# Redesigning a minibinder against an Arm DNA-binding domain-containing protein

The target is an Arm DNA-binding domain-containing protein from Enterobacteriaceae.

Target sequence: MSRAMNKLSDTLLRKLHGKPAEKNTFYSDGGNLSVKYLTSGKLTWYFTYRAGTGRETRPERIKLGSYPDLSLKAAREKAAQCRTWLAD

Starting binder: SKKKKKLRKAFNKLMDDIWDFEDEVDDMFDKIIKKKKKNGKSAKEAKKIKKNYMRIIALLQRVLKTGSIKAKKAAEKIFKKLKRMAKAQ

Predicted structure:
């Protein structure tokens, strides 16, 4: 339920791309994948996770690329690779 | 302790702000570089300035990941100065 994946759609991304955002906004896909919608109209893919142990974790962010050069499908594939790497 | 938790949250927020700033700088210089190329001008100096901003941002991020509290507070001051410099661009 709260761990849903594949929440983004190509329809949403096409609608947003190129249109200036009112403010920089994150849209989550699930699986630690998000797209940042910038005031410039850019859509930038991030893999996000928490590093550290116990109560002293901190957020980490890895830039994967930009839509549309990195497609939704490709971004999901890279996020899956990152999740495998994170588990190791 | 409550004071340690509040400080940790403040540094996490600072890291988020630095990430947002990194995106702003990248976008700002991409626009500058694109305009110079469209006007038939060299983008060499703008690329050099962008590279310098990105290097400083990376150092600040490294300090926030691994530095002492004293170093992190210094990084916050440097970040505020860097933001003022970028606004003057």
């Amino acid at each position: 339920m709260s761990r849903a994946m594949n929440k983004l759609s190509d329809t949403l991304l096409r609608k947003l791309h190129g249109k200036p955002a009112e403010k920089n906004t994150f849209y989550s896909d699930g699986g630690n994948l998000s797209v940042k919608y910038l005031t410039s109209g850019k859509l930038t893919w991030y893999f996000t996770y928490r590093a550290g142990t116990g109560r002293e974790t901190r957020p980490e962010r890895i830039k994967l690329g930009s839509y549309p050069d990195l497609s939704l499908k490709a971004a999901r594939e890279k996020a899956a690779q990152c999740r495998t790497w994170l588990a190791d | 302790s409550k004071k340690k938790k509040k400080l940790r949250k403040a540094f996490n927020k600072l890291m988020d702000d630095i990430w947002d700033f990194e995106d702003e700088v990248d976008d700002m210089f991409d626009k500058i570089i694109k305009k110079k190329k469209k006007n038939g001008k060299s983008a060499k100096e703008a690329k050099k300035i962008k590279k310098n901003y990105m290097r400083i941002i990376a150092l600040l991020q490294r300090v926030l990941k691994t530095g002492s509290i004293k170093a992190k507070k210094a990084a916050e001051k440097i970040f505020k100065k860097l933001k003022r410099m970028a606004k003057a661009q």

Every structure and binding outcome here is a computed prediction, with nothing measured at the bench.

## Step 1: K65I

K65I, in the binder's second helix, lowers predicted affinity. Neither the starting design nor this variant can be placed reliably on the target, so there are no contacts to compare. A long, flexible cation gives way to a β-branched hydrocarbon, and either the charge or the reach of the lysine may be missed. The starting design stays.

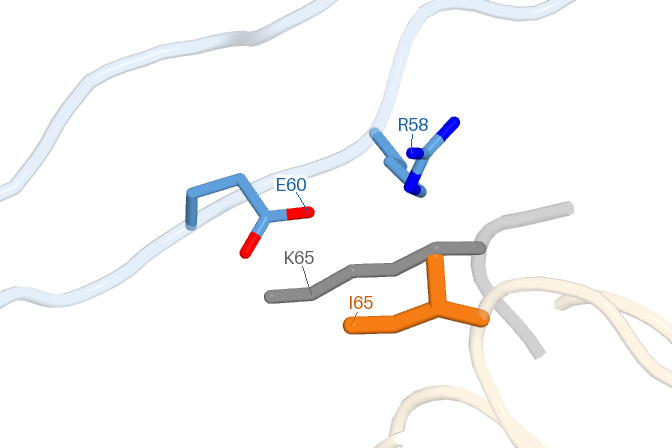
K65I near target R58 and E60, with the old side chain in gray, the new one in orange and target residues in blue. Dashes in these pictures mark polar contacts in a single prediction; a bond that most other predictions lack is treated as absent in the text.

## Step 2: K4E/N12D/I78T

In terms of predicted binding, K4E/N12D/I78T is neither a gain nor a loss. The first two substitutions make the start of helix 1 more negative, and the third puts a small polar residue into helix 3. The binding mode remains uncertain, and opposing effects could be cancelling. None is kept.

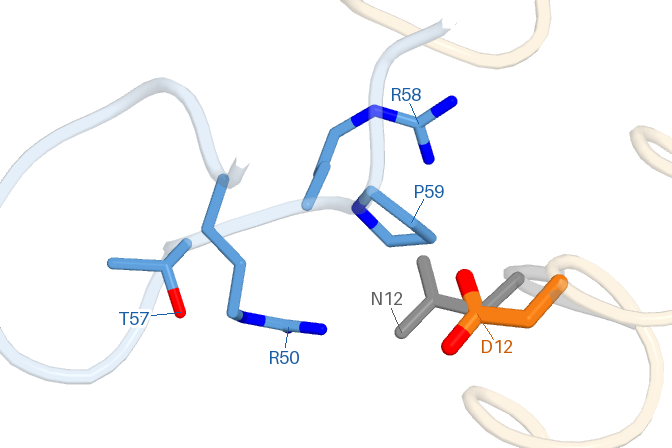
N12D, shown with target R50, T57, R58 and P59.

## Step 3: F11D

Following F11D, the target should be bound about as well as by the starting design, according to the prediction. Trading an aromatic ring for a carboxylate in helix 1 is drastic chemistry, which suggests the ring contributes little to binding at this stage. There is no dependable pose to check that against, and F11 stays.

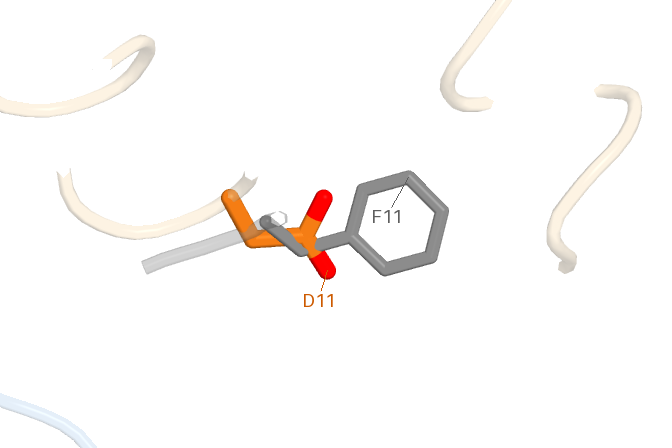
F11D, with no target residue near enough to be drawn.

## Step 4: D20Q/D23W/K31Q

Together, D20Q/D23W/K31Q reduce the computed affinity and are dropped. Helix 1 loses two acids and a lysine while taking on a bulky indole. Lost negative charge and added bulk are both plausible causes, but the complex is too poorly defined to blame any one substitution.

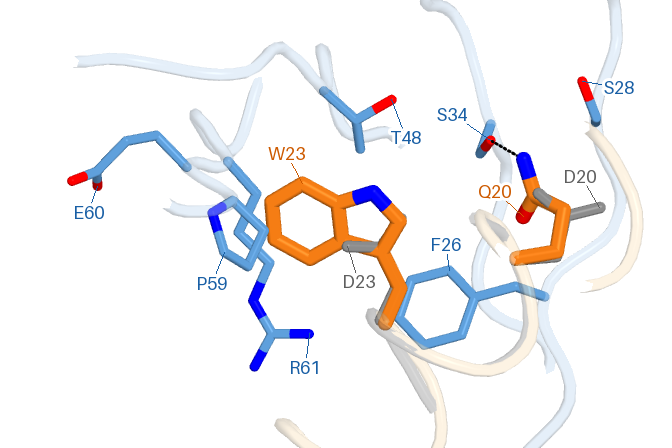
D23W and D20Q, with the old binder laid onto the new pose, near target residues including F26, T48, P59 and R61.

## Step 5: K31N

For modelled binding, K31N is roughly level with the best design so far. A short, neutral amide replaces a lysine just beyond the acidic stretch of helix 1. The binder still finds no settled position, so I infer only that this positive charge is dispensable for now. The substitution is not carried forward.

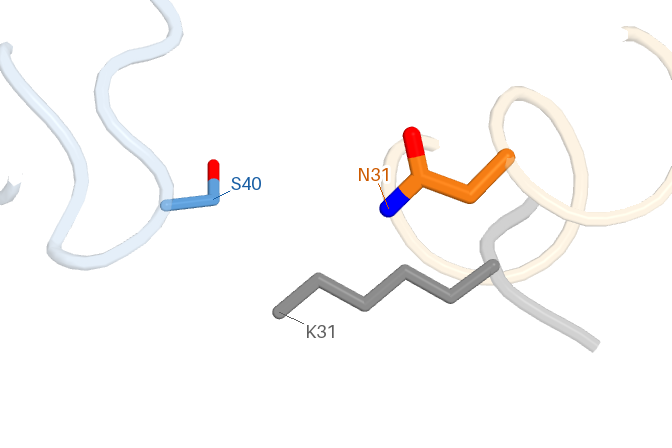
K31N beside target S40.

## Step 6: D27R

With D27R, the target is expected to be bound less well than by the starting design. This reverses a charge within the acidic stretch of helix 1. No trustworthy contacts are available, but the target is rich in lysine and arginine, and another cation may well be unwelcome. D27 is retained.

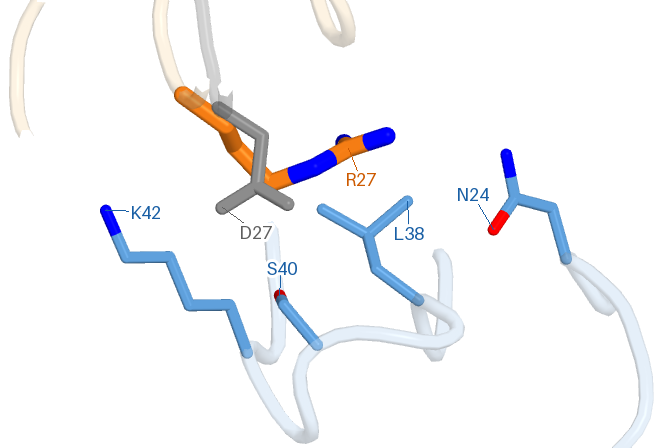
D27R among target N24, L38, S40 and K42.

## Step 7: D23E

The effect of D23E is a drop in predicted affinity. Glutamate keeps the charge and moves it one methylene farther from helix 1, so charge alone seems insufficient here. The length of the side chain may matter too, although the unresolved pose cannot show how. The aspartate stays.

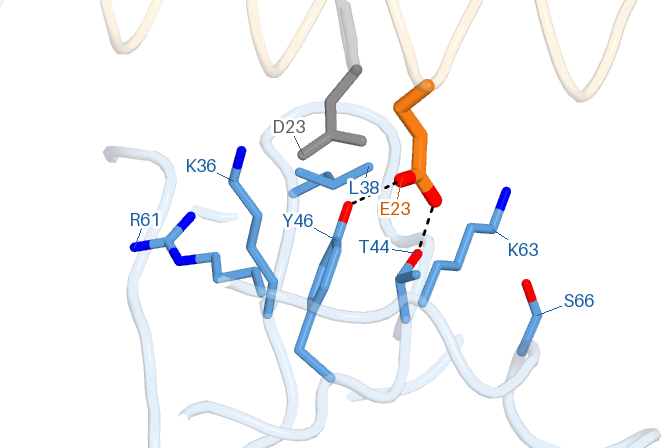
D23E with surrounding target residues, including K36, L38, Y46, R61 and K63.

## Step 8: D23T

As far as computed binding goes, D23T is a move backward and is discarded. Threonine is close to aspartate in size, but neutral and β-branched. Again the placement is unreliable, yet taken with D23E, the result suggests that this position prefers a side chain that is both short and acidic.

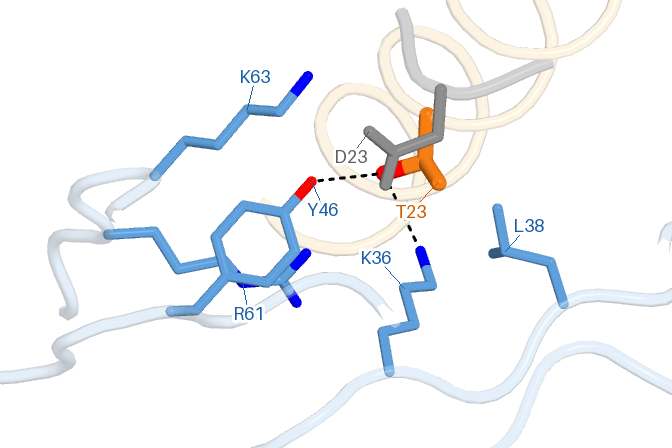
D23T near target K36, L38, Y46, R61 and K63.

## Step 9: N12D/A46S/I69P

After N12D/A46S/I69P, the target is predicted to be held about as well as before. Each helix receives one substitution: an acid in the first, a hydroxyl in the second and a proline in the third. Proline is often tolerated near the beginning of a helix, which may apply here. No clear binding mode emerges, and the set is left behind.

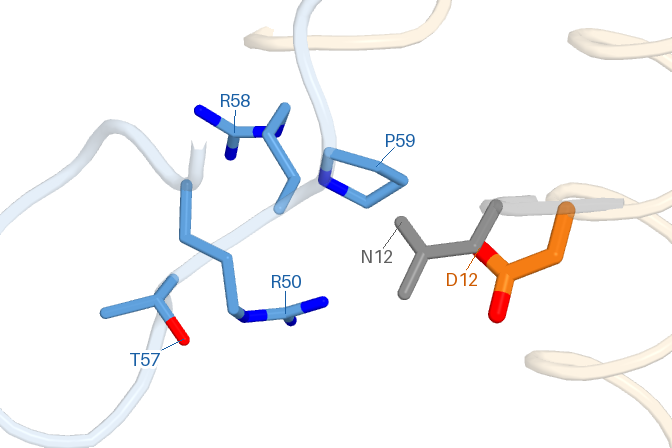
The N12D substitution alongside target R50, T57, R58 and P59.

## Step 10: D27H

D27H weakens the modelled affinity, still without an interpretable interface. Histidine is mostly uncharged at neutral pH, so a full charge reversal is apparently not needed to do harm. Both histidine and arginine remove the carboxylate and add bulk, and either could be the common cause. The binder keeps D27.

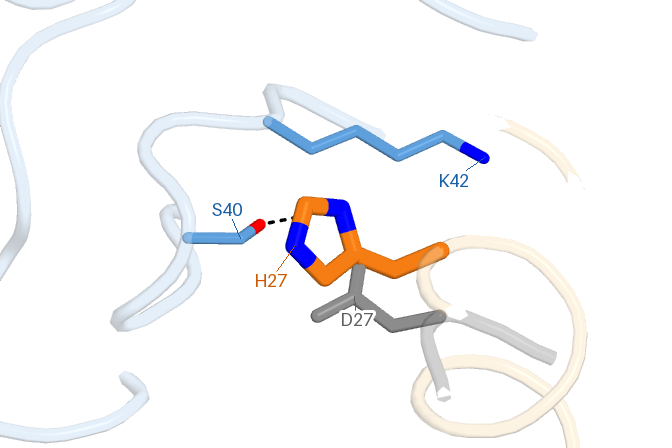
D27H next to target S40 and K42.

## Step 11: D20M

In predicted binding, D20M falls behind the starting design and is not adopted. Methionine is generally comfortable in a helix, so I suspect the lost acid more than damage to the fold. The contacts remain undetermined, but binder positions 20, 23 and 27 lie along one helical face, and each has now resisted replacement.

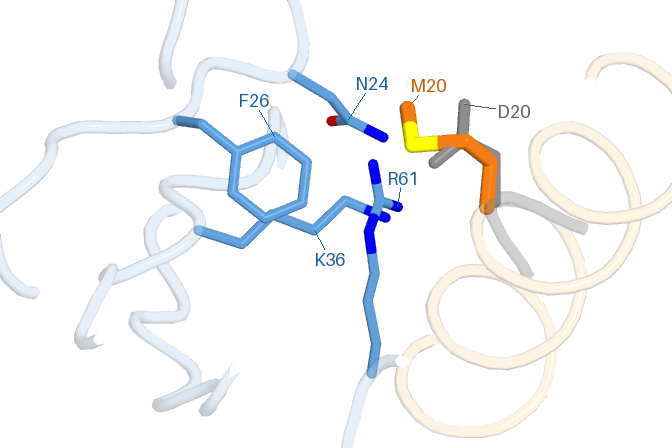
D20M with target N24, F26, K36 and R61.

## Step 12: K4L

With K4L in place, the target is expected to be bound much as it is by the best design so far. Leucine removes one charge from the lysine-rich beginning of helix 1. The pose is no clearer, and as with the set containing K4E, nothing suggests that this position matters much. K4 stays.

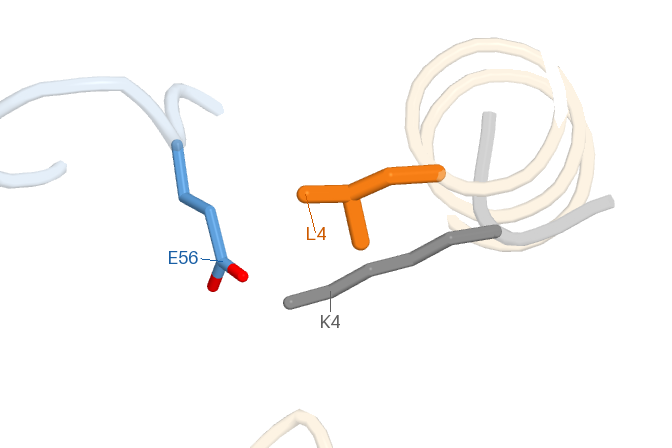
K4L near target E56.

## Step 13: R8W

R8W leaves predicted affinity essentially unchanged. Replacing a guanidinium with an indole offers a broad hydrophobic surface early in helix 1, but the binder still has no well-defined seat on the target. The starting sequence remains the best design so far.

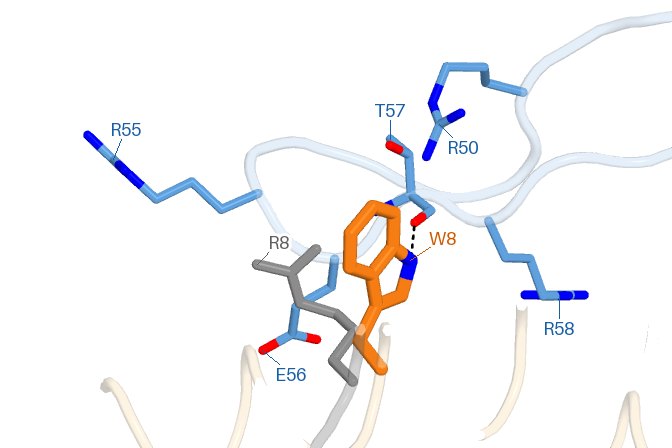
R8W facing target R50, R55, E56, T57 and R58.

## Step 14: W19D

In terms of computed binding, W19D is an improvement, and it becomes the best design so far. For the first time the complex is defined well enough to read. The new D19, in the middle of helix 1, forms a salt bridge with target R58, as does binder D16 one turn away.

An acid beside that arginine plausibly helps settle the helix in one orientation. I cannot say that the tryptophan was clashing, since its earlier contacts are unknown.

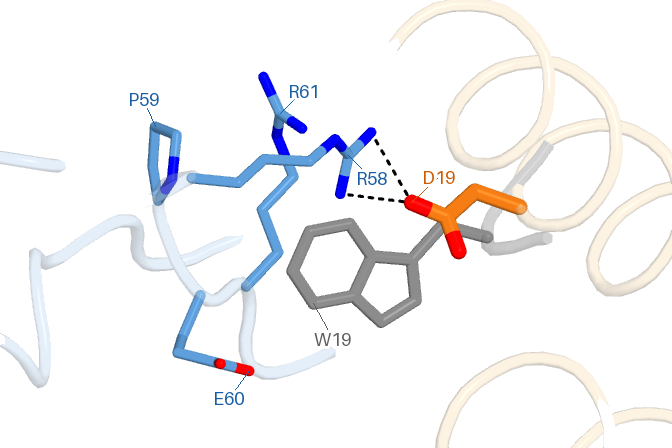
W19D beside target R58, P59, E60 and R61.

## Step 15: D16F/D20E/D23A

Following D16F/D20E/D23A, the target is predicted to be bound far worse, and the defined pose is lost. Before the change, binder D16 pairs with target R58, while D20 rests against target N24 and pairs with K36. Binder D23 bridges to target K36 and K63, lies against L38 and hydrogen-bonds to Y46.

Phenylalanine and alanine cannot make those polar interactions, and glutamate displaces its charge. The earlier substitutions make D23A a natural suspect, but it is not isolated here. All three are discarded.

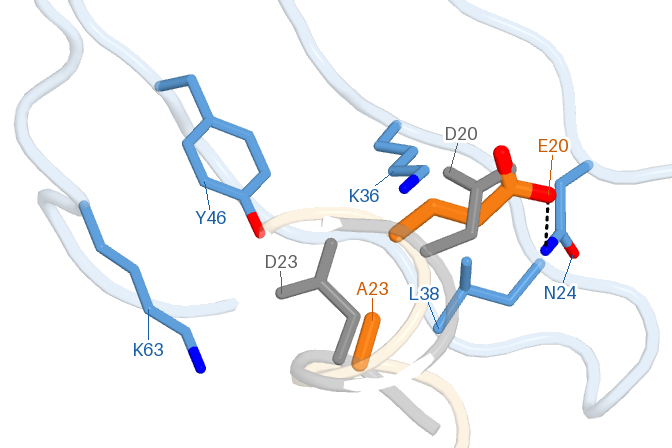
D23A and D20E with target N24, K36, L38, Y46 and K63.

## Step 16: K65I

Made on the W19D background, K65I sharply lowers predicted affinity. This time the lysine has a visible role, reaching from helix 2 to form a salt bridge with target E60. Isoleucine cannot replace that interaction, and the binder's placement becomes uncertain again. The ion pair may act as an anchor outside helix 1, which would also fit the loss in step 1. K65 is retained.

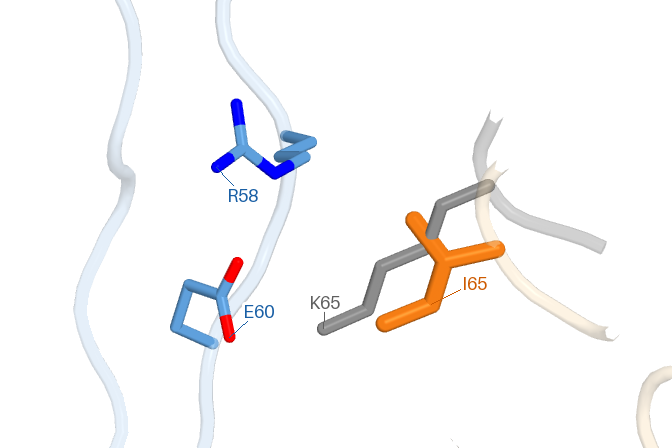
K65I opposite target R58 and E60.

## Step 17: D16Y/D19W/F21L

For modelled binding, D16Y/D19W/F21L is a large advance over the best design so far, and all three are carried forward. Binder positions 16 and 19 give up their salt bridges to target R58. Y16 now lies against target P59, and the restored W19 spreads across P59, E60 and R61. Binder L21, like the phenylalanine before it, makes no persistent contact with the target.

The pose shifts as well. Binder N12 meets target P59, and binder E22 and D23 gain salt bridges to target R61. In exchange, binder M15 leaves target R58, D20 leaves target N24, and D23 loses its pairing with target K63.

Aromatic rings sit well on proline and on the aliphatic stems of long charged residues, so this strand is a reasonable home for them. Yet the starting design also has W19, and replacing it there helps. Its value probably depends on its surroundings, perhaps on Y16, although the three substitutions cannot be credited separately.

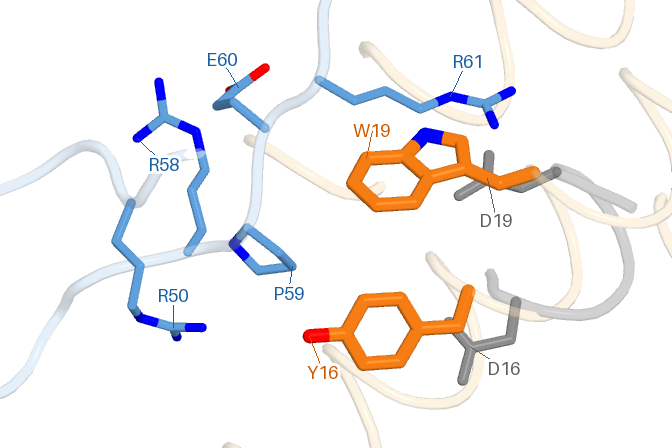
D19W and D16Y with target R50, R58, P59, E60 and R61.

## Step 18: N12D

After N12D, the target is expected to be bound better than by the best design so far, and the substitution is kept. Aspartate has nearly the shape of asparagine, so it preserves the contact with target P59 while adding a salt bridge to target R50. Binder M15 also settles against P59. Binder R8 ends up close to the like-charged target R50, a cost that seems to be outweighed.

The sets containing N12D in steps 2 and 9 show no benefit. The acid may pay off only once the helix is suitably seated, or its companions may have masked it.

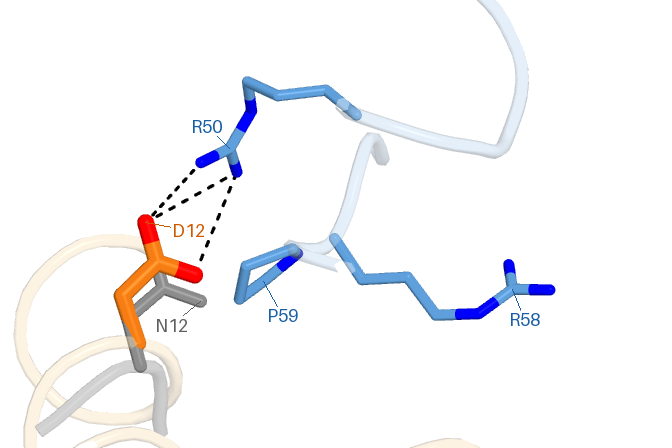
N12D near target R50, R58 and P59.

## Step 19: R8E/D12N/E22D

R8E/D12N/E22D cuts the computed affinity severely and is not kept. Binder E8 escapes the like-charge encounter with target R50, but lies against target E56, another acid. Binder N12 still touches target P59 but loses the bridge to R50, while the shorter D22 keeps its pairing with target R61. Farther away, binder E24 loses its hydrogen bond to target N24, and binder K65 moves its packing from target R58 to E60.

Undoing the gain of step 18 probably contributes, but the shares of the three substitutions in so large a loss cannot be separated.

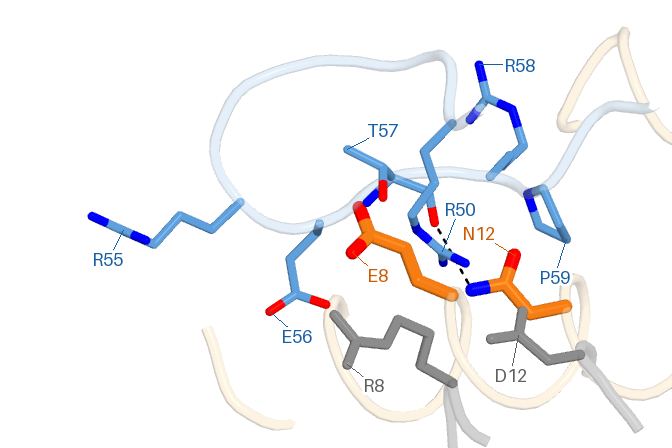
D12N and R8E with target R50 and the stretch from R55 to P59.

## The resulting design

The best design overall comes from step 18 and is predicted to bind far better than the start, with a well-defined interface. Its net substitutions are N12D/D16Y/F21L, since position 19 returns to tryptophan.

Final binder: SKKKKKLRKAFDKLMYDIWDLEDEVDDMFDKIIKKKKKNGKSAKEAKKIKKNYMRIIALLQRVLKTGSIKAKKAAEKIFKKLKRMAKAQ

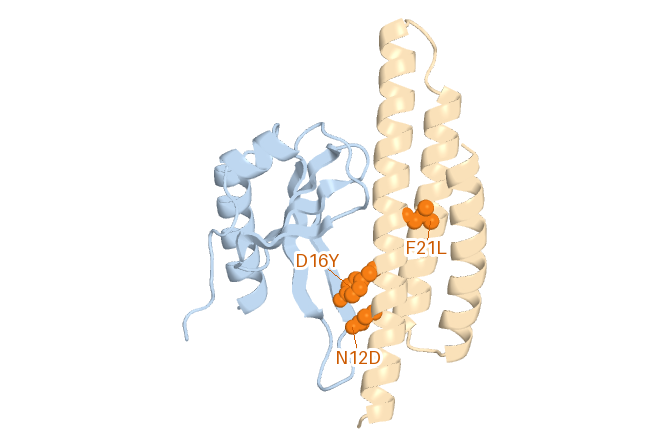
The whole final complex, with the target in pale blue, the binder in pale orange and side chains that differ from the start as orange spheres.

## What this target wants from a binder

The predictions favor an acidic helix laid against the target's basic strands. At its center is binder D23, which pairs with target K36 and R61, hydrogen-bonds to Y46 and nestles against L38. On either side, binder D20 pairs with target K36, and binder D27 hydrogen-bonds to target S40 while contacting L38 and K42. Aspartate fares best among the residues tried at all three positions. Other binder acids extend the network: E22 to target R61, E24 to N24, D26 to K42 and K63, and D30 to K42. Binder K31 adds a hydrogen bond to target S40.

Around target P59, the predictions favor large packing side chains, namely binder M15, Y16 and W19 together, with a short acid at position 12 to meet target R50. From helix 2, they favor a lysine at position 65 to pair with target E60.

They argue against removing or enlarging the central aspartates, even by the conservative D23E, and against exchanging K65 for a hydrophobic residue such as isoleucine. Extra negative charge is not automatically useful: it appears to help where a basic target residue is positioned to receive it.